Tuning a minibinder against a DUF5082 protein

The starting design is an 83-residue minibinder that lays its second helix across the helices of its target, a DUF5082 domain-containing protein from Peribacillus deserti. The binder's first and third helices add further contacts.

Target sequence: MMTNEKILELYNEFNDLKELETAQSSYISELRAEQAHIKSVMELSYSWRSGKGYEAFSEELEQYFQDFSTKIDSLQSLVGDIQNAIKDLETRIQRAMQELMNNVST

Starting design: DDDDDDEEDDDEIFRRVFRRAGIRPAKARSLFFRYRNRLQILRFLEVFLEVTDDPEKRKQGKELLKEDEEVIEKYRKELALFR

The predicted pose of the binder on its target:
Amino acid sequence: MMTNEKILELYNEFNDLKELETAQSSYISELRAEQAHIKSVMELSYSWRSGKGYEAFSEELEQYFQDFSTKIDSLQSLVGDIQNAIKDLETRIQRAMQELMNNVST
Amino acid sequence: DDDDDDEEDDDEIFRRVFRRAGIRPAKARSLFFRYRNRLQILRFLEVFLEVTDDPEKRKQGKELLKEDEEVIEKYRKELALFR
Repeated sequence: MMTNEKILELYNEFNDLKELETAQSSYISELRAEQAHIKSVMELSYSWRSGKGYEAFSEELEQYFQDFSTKIDSLQSLVGDIQNAIKDLETRIQRAMQELMNNVST
Repeated sequence: DDDDDDEEDDDEIFRRVFRRAGIRPAKARSLFFRYRNRLQILRFLEVFLEVTDDPEKRKQGKELLKEDEEVIEKYRKELALFR
């Protein structure tokens, strides 16, 4: 049975997921800025191969960059899952509103 | 039946916990990762500056290191708000 209270619960859950999506997307954006900073340090080392241990340094920094990038990809996938849940919830709300309107129609 | 009733109660509890846990832990996780990232980059820059022979790259590296020290202090202060 579709009621105003049940629709409100769905809408509250929708709003909660929207807040989470926003927070996670913002934090991913901040991590992408950190990724760009890592890349700046990598580029500092690329053009001028100076000093001892450059090869080991470069390998470690590149591995660090790849690990950081993989972490961002995992977080982006989580945001995608949240977005899919929001889309499903929008459909459920639309269905619930239609059911309520059908029950009230004269 | 039981699941429908439990699901509604669980939904209210889930939303309360998820909202607090999801937003605040995500913010804390992002800040912590960014802080650790800057600490690690500071280490890379220190190594780079010890070994580089190029005066231009040394100057650029020192500027980045100074910027990272300032950002690290900012993040450290922000992390204290979660403790």

Midway along the second helix, binder Arg34, Asn37 and Arg38 meet a polar patch that includes target Glu30, Glu34 and His37. Farther on, binder Ile41, Phe44 and Phe48 cover a more hydrophobic surface. Each variant alters the binder and is compared with the parent sequence, the best design so far. All structures and effects on binding here are computed, not measured.

Problem: How would Asp54Leu change the binder's engagement with the target?

Solution: It greatly weakens predicted engagement. Binder Asp54 lies in a loop with no lasting target contact, yet the leucine variant cannot be placed reliably on the target. The contacts do not explain this.

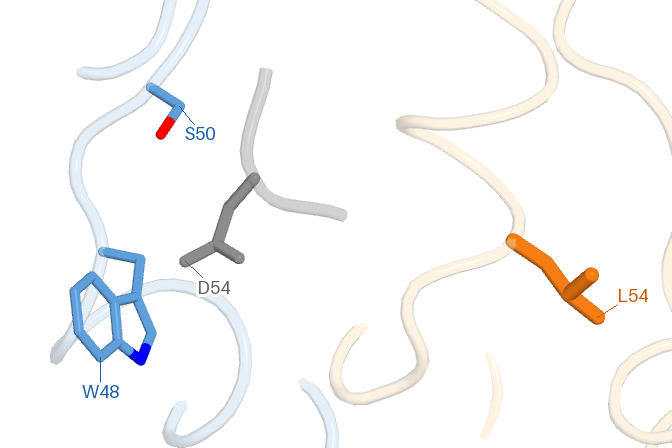
Asp54Leu is overlaid on the parent pose, with the old side chain gray, the new one orange, and target Trp48 and Ser50 blue. These views use one predicted model apiece and draw its polar contacts as dashes; the text follows the consensus of the predictions, so the two can differ.

Problem: Is Asp54Phe a neutral change as far as binding goes?

Solution: No, it is predicted to be highly detrimental, again leaving the complex uncertain. Since both hydrophobic replacements fail, the small, polar aspartate may help shape the binder's loop.

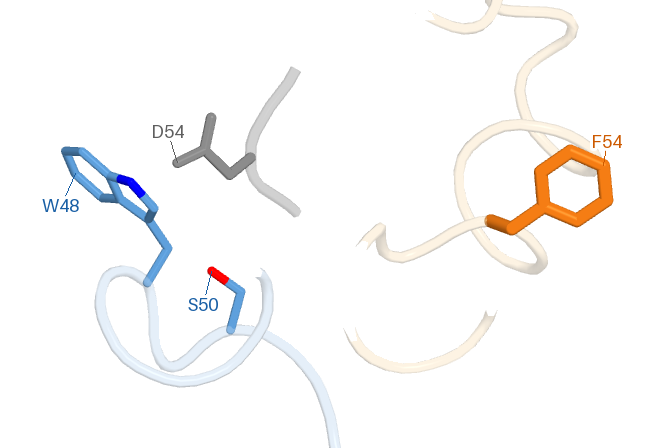
Asp54Phe is overlaid on the parent pose near target Trp48 and Ser50.

Problem: Can you tell how binding shifts, if at all, with Arg38Phe?

Solution: Predicted binding shifts sharply downward. Binder Arg38 forms a salt bridge with target Glu34 and a hydrogen bond to target His37. Phenylalanine can supply neither, which may be why no dependable arrangement emerges.

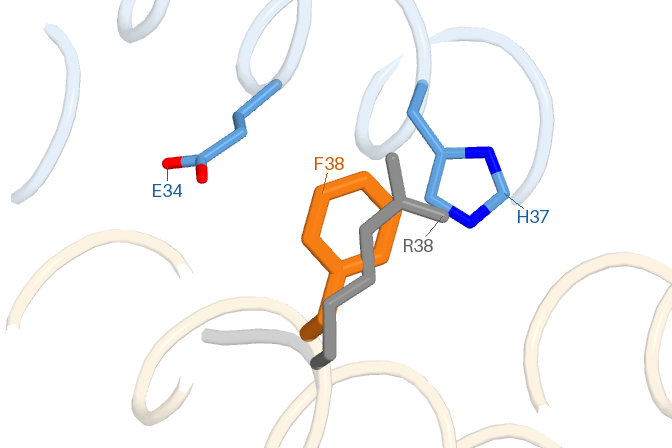
Arg38Phe appears beside target Glu34 and His37.

Problem: How would Arg34Lys change engagement?

Solution: It weakens modelled engagement. Binder Arg34 pairs its charge with target Glu30 and rests against target Leu31 and Glu34. Lysine stays positive, but the binder's placement becomes doubtful, suggesting that charge alone is insufficient.

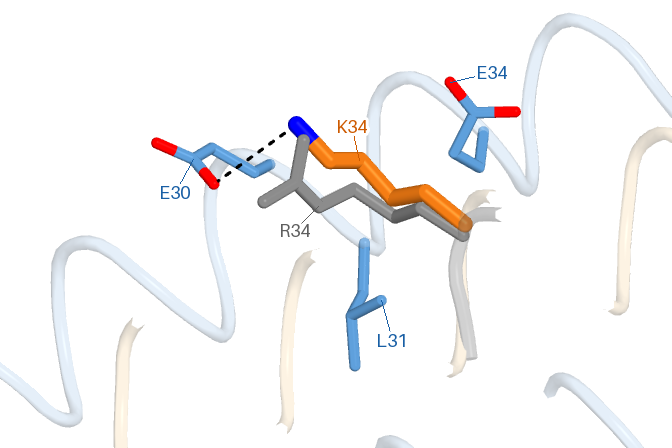
Arg34Lys is shown with target Glu30, Leu31 and Glu34.

Problem: Are Lys27Phe, Lys57Trp and Gly61Glu together neutral for binding?

Solution: No, they are computed to be very harmful. In the parent sequence, binder Lys27 touches target Tyr27. On the binder's third helix, Lys57 meets target Leu44 and Trp48, while Gly61 has no consistent partner. The variant finds no convincing fit. Added bulk or altered charge could be responsible, but no single substitution can be blamed.

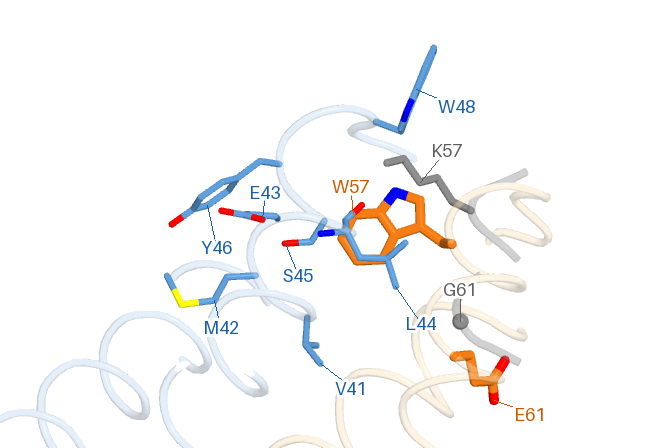
Lys57Trp and Gly61Glu are overlaid on the parent pose near target Val41, Leu44 and Trp48.

Problem: How does binding shift, if at all, with Ala26Ile?

Solution: Predicted binding shifts strongly upward. Early in the binder's second helix, alanine touches target Tyr27, whereas isoleucine also reaches target Ala23, plausibly burying more nonpolar surface. The binder repositions, so that its Ile23 gains target Glu19, its Lys27 leaves target Tyr27, and its Arg34 leaves target Leu31. This variant becomes the parent sequence.

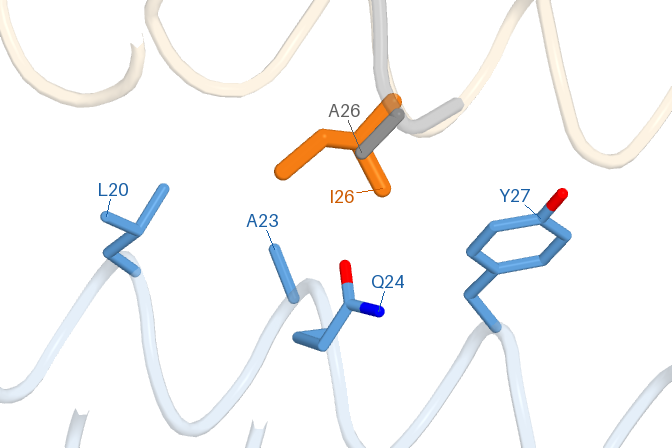
Ala26Ile is shown among target Leu20, Ala23, Gln24 and Tyr27.

Problem: How would Phe18Val change engagement?

Solution: It leaves predicted engagement about the same. On the binder's first helix, phenylalanine contacts target Leu20 and Leu78, while valine contacts target Leu17 and Leu20. One hydrophobic contact may offset the other. The parent sequence keeps Phe18.

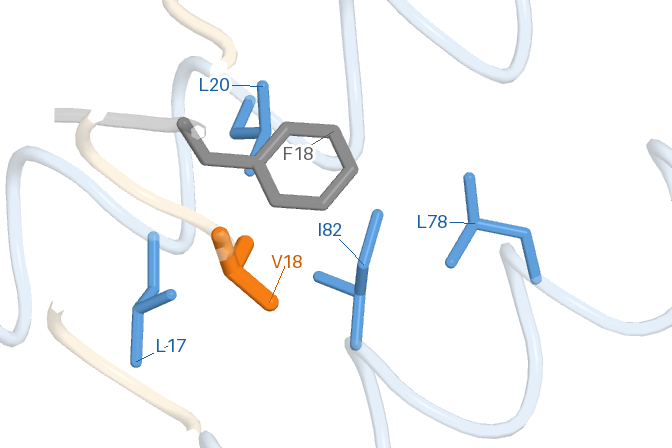
Phe18Val appears with target Leu17, Leu20, Leu78 and Ile82.

Problem: Is Arg34Asp neutral for binding?

Solution: No, the predicted loss is large, and the binder has no clear placement. Aspartate cannot keep the salt bridge to target Glu30, and its negative charge is probably repelled by target Glu30 and Glu34.

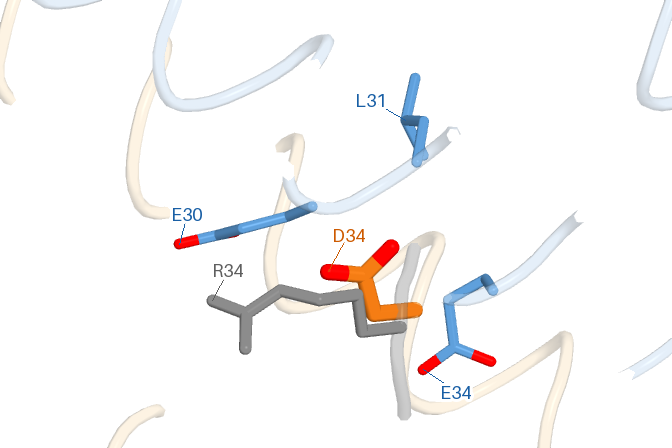
Arg34Asp is drawn with target Glu30, Leu31 and Glu34.

Problem: Can you tell how binding shifts, if at all, with Phe44Ile?

Solution: Modelled binding drops steeply. Binder Phe44 nestles among target Phe57, Glu60, Leu61 and Tyr64, and isoleucine no longer reaches that leucine. The binder moves, gaining third-helix contacts with target Trp48 and Ser50, but its Ile41, Leu45 and Val47 lose target His37, Val41 and Phe57, respectively. The broad aromatic ring seems to seat this whole stretch.

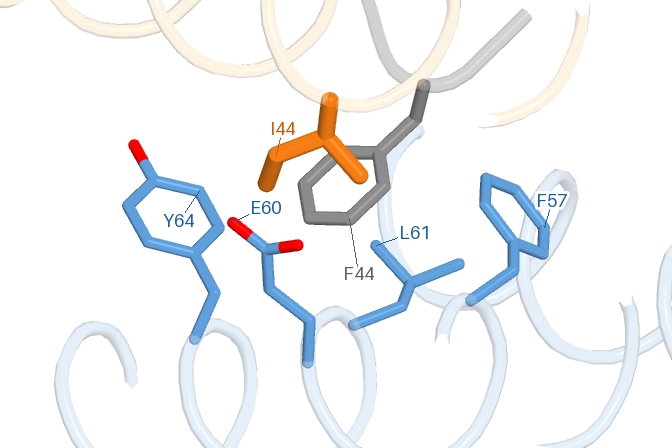
Phe44Ile is shown among target Phe57, Glu60, Leu61 and Tyr64.

Problem: How would Ile41Met change engagement?

Solution: It strengthens predicted engagement. Methionine keeps isoleucine's contacts with target His37, Ile38 and Tyr64 and adds target Val41 and Leu61. Its longer, flexible chain probably fills this largely nonpolar pocket better. Met41 joins Ile26 in the parent sequence.

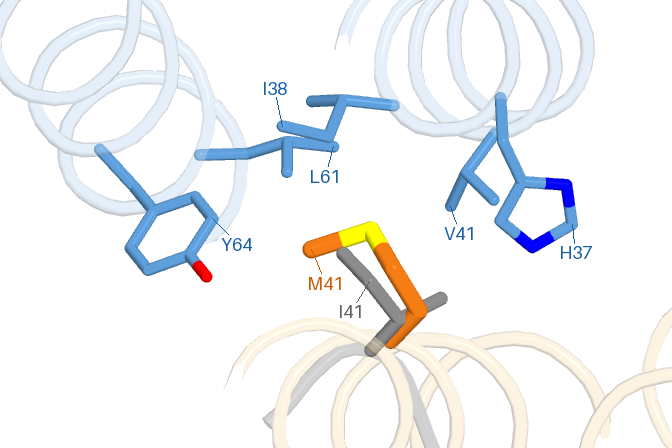
Ile41Met appears with target His37, Ile38, Val41, Leu61 and Tyr64.

Problem: Is Arg34Lys neutral in this updated parent sequence?

Solution: No, it is predicted to be strongly detrimental. Like arginine, lysine forms a salt bridge with target Glu30 and touches target Glu34, so the contacts leave the loss unexplained. Arginine's flat guanidinium group may offer better hydrogen-bond geometry.

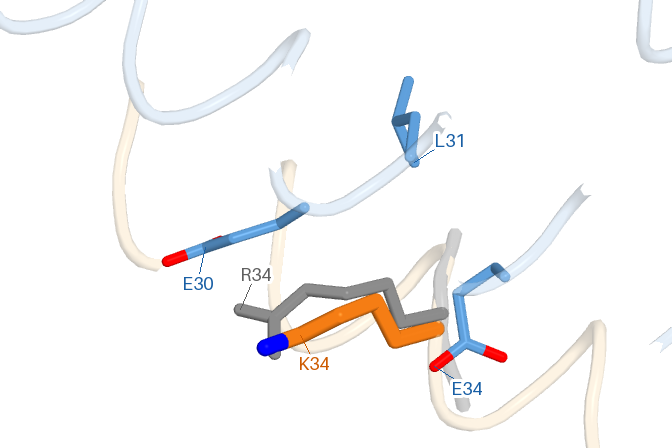
Arg34Lys is drawn beside target Glu30, Leu31 and Glu34.

Problem: How does binding shift, if at all, with Ile26Leu, Phe33Ala and Gln40Lys?

Solution: Predicted binding hardly shifts. Along the second helix, binder Leu26 keeps target Ala23 and Tyr27 and adds target Gln24. Binder Phe33 lies against target Tyr27 and Lys71, whereas alanine only grazes target Tyr27 and Leu31. Binder position 40 touches target Tyr64 either way. Gains and losses may cancel, and none of these substitutions is kept.

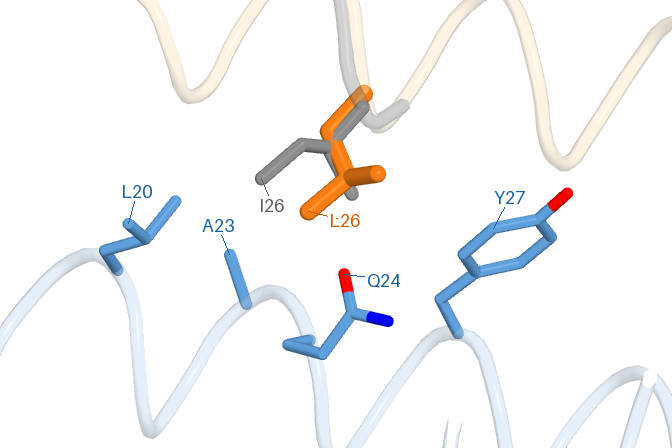
Ile26Leu is shown with target Leu20, Ala23, Gln24 and Tyr27.

Problem: How would Phe33Thr, Val47Ile and Val51Asn change engagement?

Solution: Together they strengthen computed engagement. Binder Thr33 trades target Tyr27 for Leu31 while keeping target Lys71. Late in the same helix, binder Ile47 retains target Phe57 and extends to target Trp48. Binder Asn51 touches that tryptophan, as valine does, and adds a backbone hydrogen bond with it. A closer fit to this target loop may help, though the credit cannot be divided. All three enter the parent sequence.

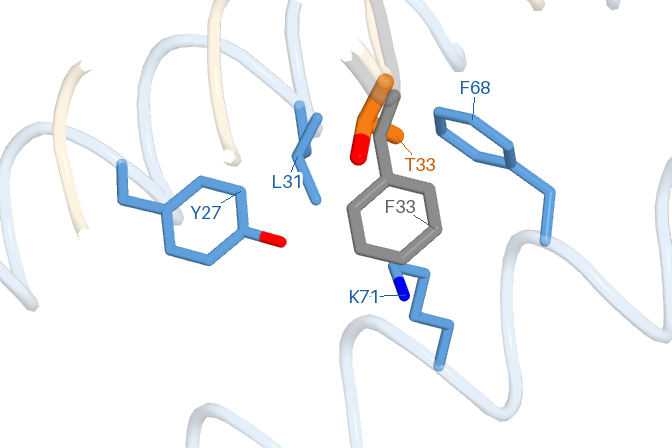
Phe33Thr appears with target Tyr27, Leu31, Phe68 and Lys71.

Problem: Is Phe18His a neutral change?

Solution: Yes, it is predicted to be roughly neutral. Binder Phe18 now contacts target Leu20, Leu78 and Ile82, while histidine merely brushes target Leu17. The contacts do not show why this costs so little. Phe18 stays.

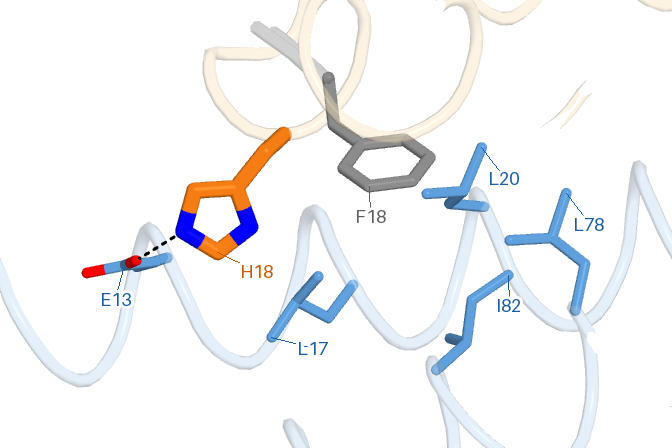
Phe18His is drawn with target Leu17, Leu20, Leu78 and Ile82.

Problem: Can you tell how binding shifts, if at all, with Ile23Val?

Solution: Modelled binding stays about level. At the start of the binder's second helix, either side chain touches target Glu19 and Ala23, so isoleucine's extra carbon appears dispensable. The parent sequence is unchanged.

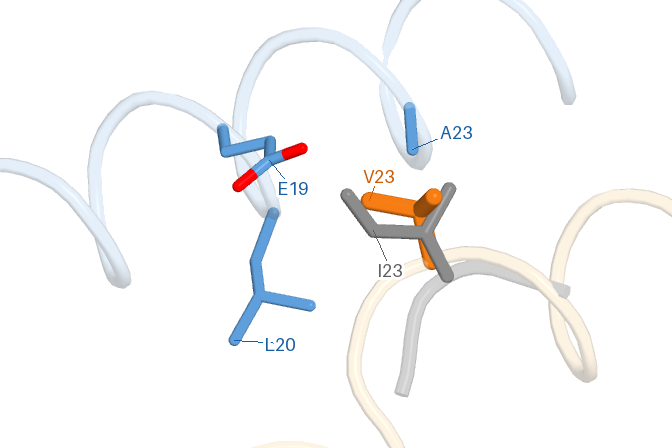
Ile23Val appears beside target Glu19, Leu20 and Ala23.

Problem: How would Ser30Trp, Met41Phe and Phe44Val change engagement?

Solution: They severely weaken predicted engagement, leaving no trustworthy fit. Binder Ser30 touches target Tyr27 and hydrogen-bonds to target Glu30, while binder Met41 and Phe44 cover the surface around target Ile38, Val41, Phe57 and Leu61. The new rings may crowd their sites and valine may leave a gap, but these effects cannot be separated.

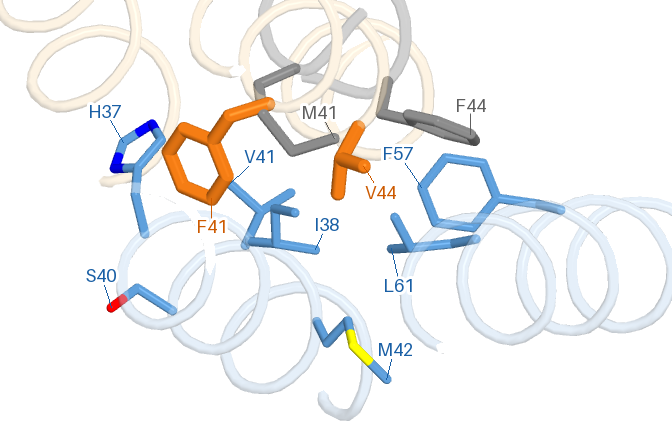
Met41Phe and Phe44Val are overlaid on the parent pose near target His37, Ile38, Val41, Phe57 and Leu61.

Problem: Is Asp9Ser neutral as far as binding goes?

Solution: Yes, it is computed to be nearly neutral. Neither side chain in this binder loop holds a contact with the target. Elsewhere, binder Asn51 loses its backbone hydrogen bond with target Trp48, hinting that this bond is not essential. The substitution is not kept.

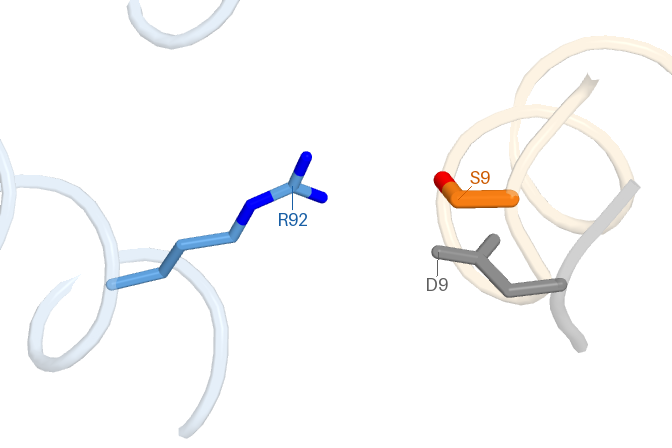
Asp9Ser is shown with target Arg92.

Problem: How does binding shift, if at all, with Arg34Tyr, Arg36Leu and Asn37Ile?

Solution: Predicted binding falls sharply, and the arrangement becomes uncertain. Binder Arg36 only skims target Tyr64, but binder Arg34 pairs with target Glu30, and binder Asn37 hydrogen-bonds to target Glu34 and Tyr64 while touching target Ile38 and Phe68. Losing these polar links together is a likely cause.

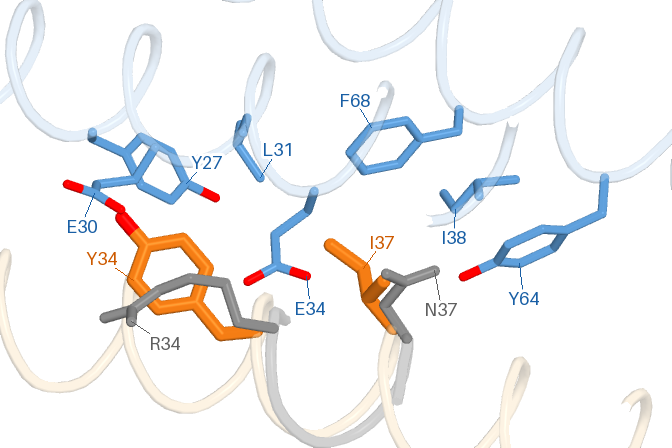
Asn37Ile and Arg34Tyr appear with target Glu30, Glu34, Ile38, Tyr64 and Phe68.

The best design overall carries Ala26Ile, Phe33Thr, Ile41Met, Val47Ile and Val51Asn. Its interface is modelled with confidence, and its predicted binding is far better than that of the starting design.

Final design: DDDDDDEEDDDEIFRRVFRRAGIRPIKARSLFTRYRNRLQMLRFLEIFLENTDDPEKRKQGKELLKEDEEVIEKYRKELALFR

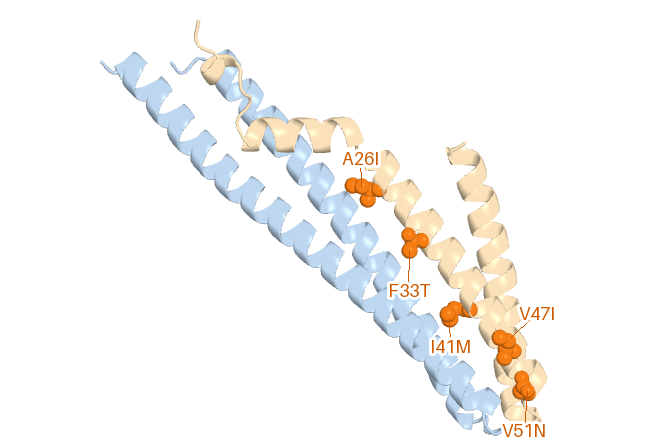
The final complex shows the target in pale blue and the binder in pale orange, with side chains that differ from the start as orange spheres.

For this target, the predictions favor a helix with a polar center and nonpolar packing on either side. The center calls for binder Arg34 and Arg38 facing target Glu30 and Glu34. Binder Asn37 supplies hydrogen bonds there too, although its contribution is not isolated.

On the flanks, the predictions favor a larger aliphatic side chain such as isoleucine at binder position 26, a flexible methionine at 41 and an aromatic phenylalanine at 44. Binder Thr33, Ile47 and Asn51 are favored as a group, the latter two lying against target Trp48. Binder positions 9, 18 and 23 tolerate the substitutions tried.

The changes to avoid, by these predictions, are replacing binder Arg34, even with lysine, removing the charge and hydrogen bonding of binder Arg38, shrinking binder Phe44, and putting a large hydrophobic side chain at binder loop position 54.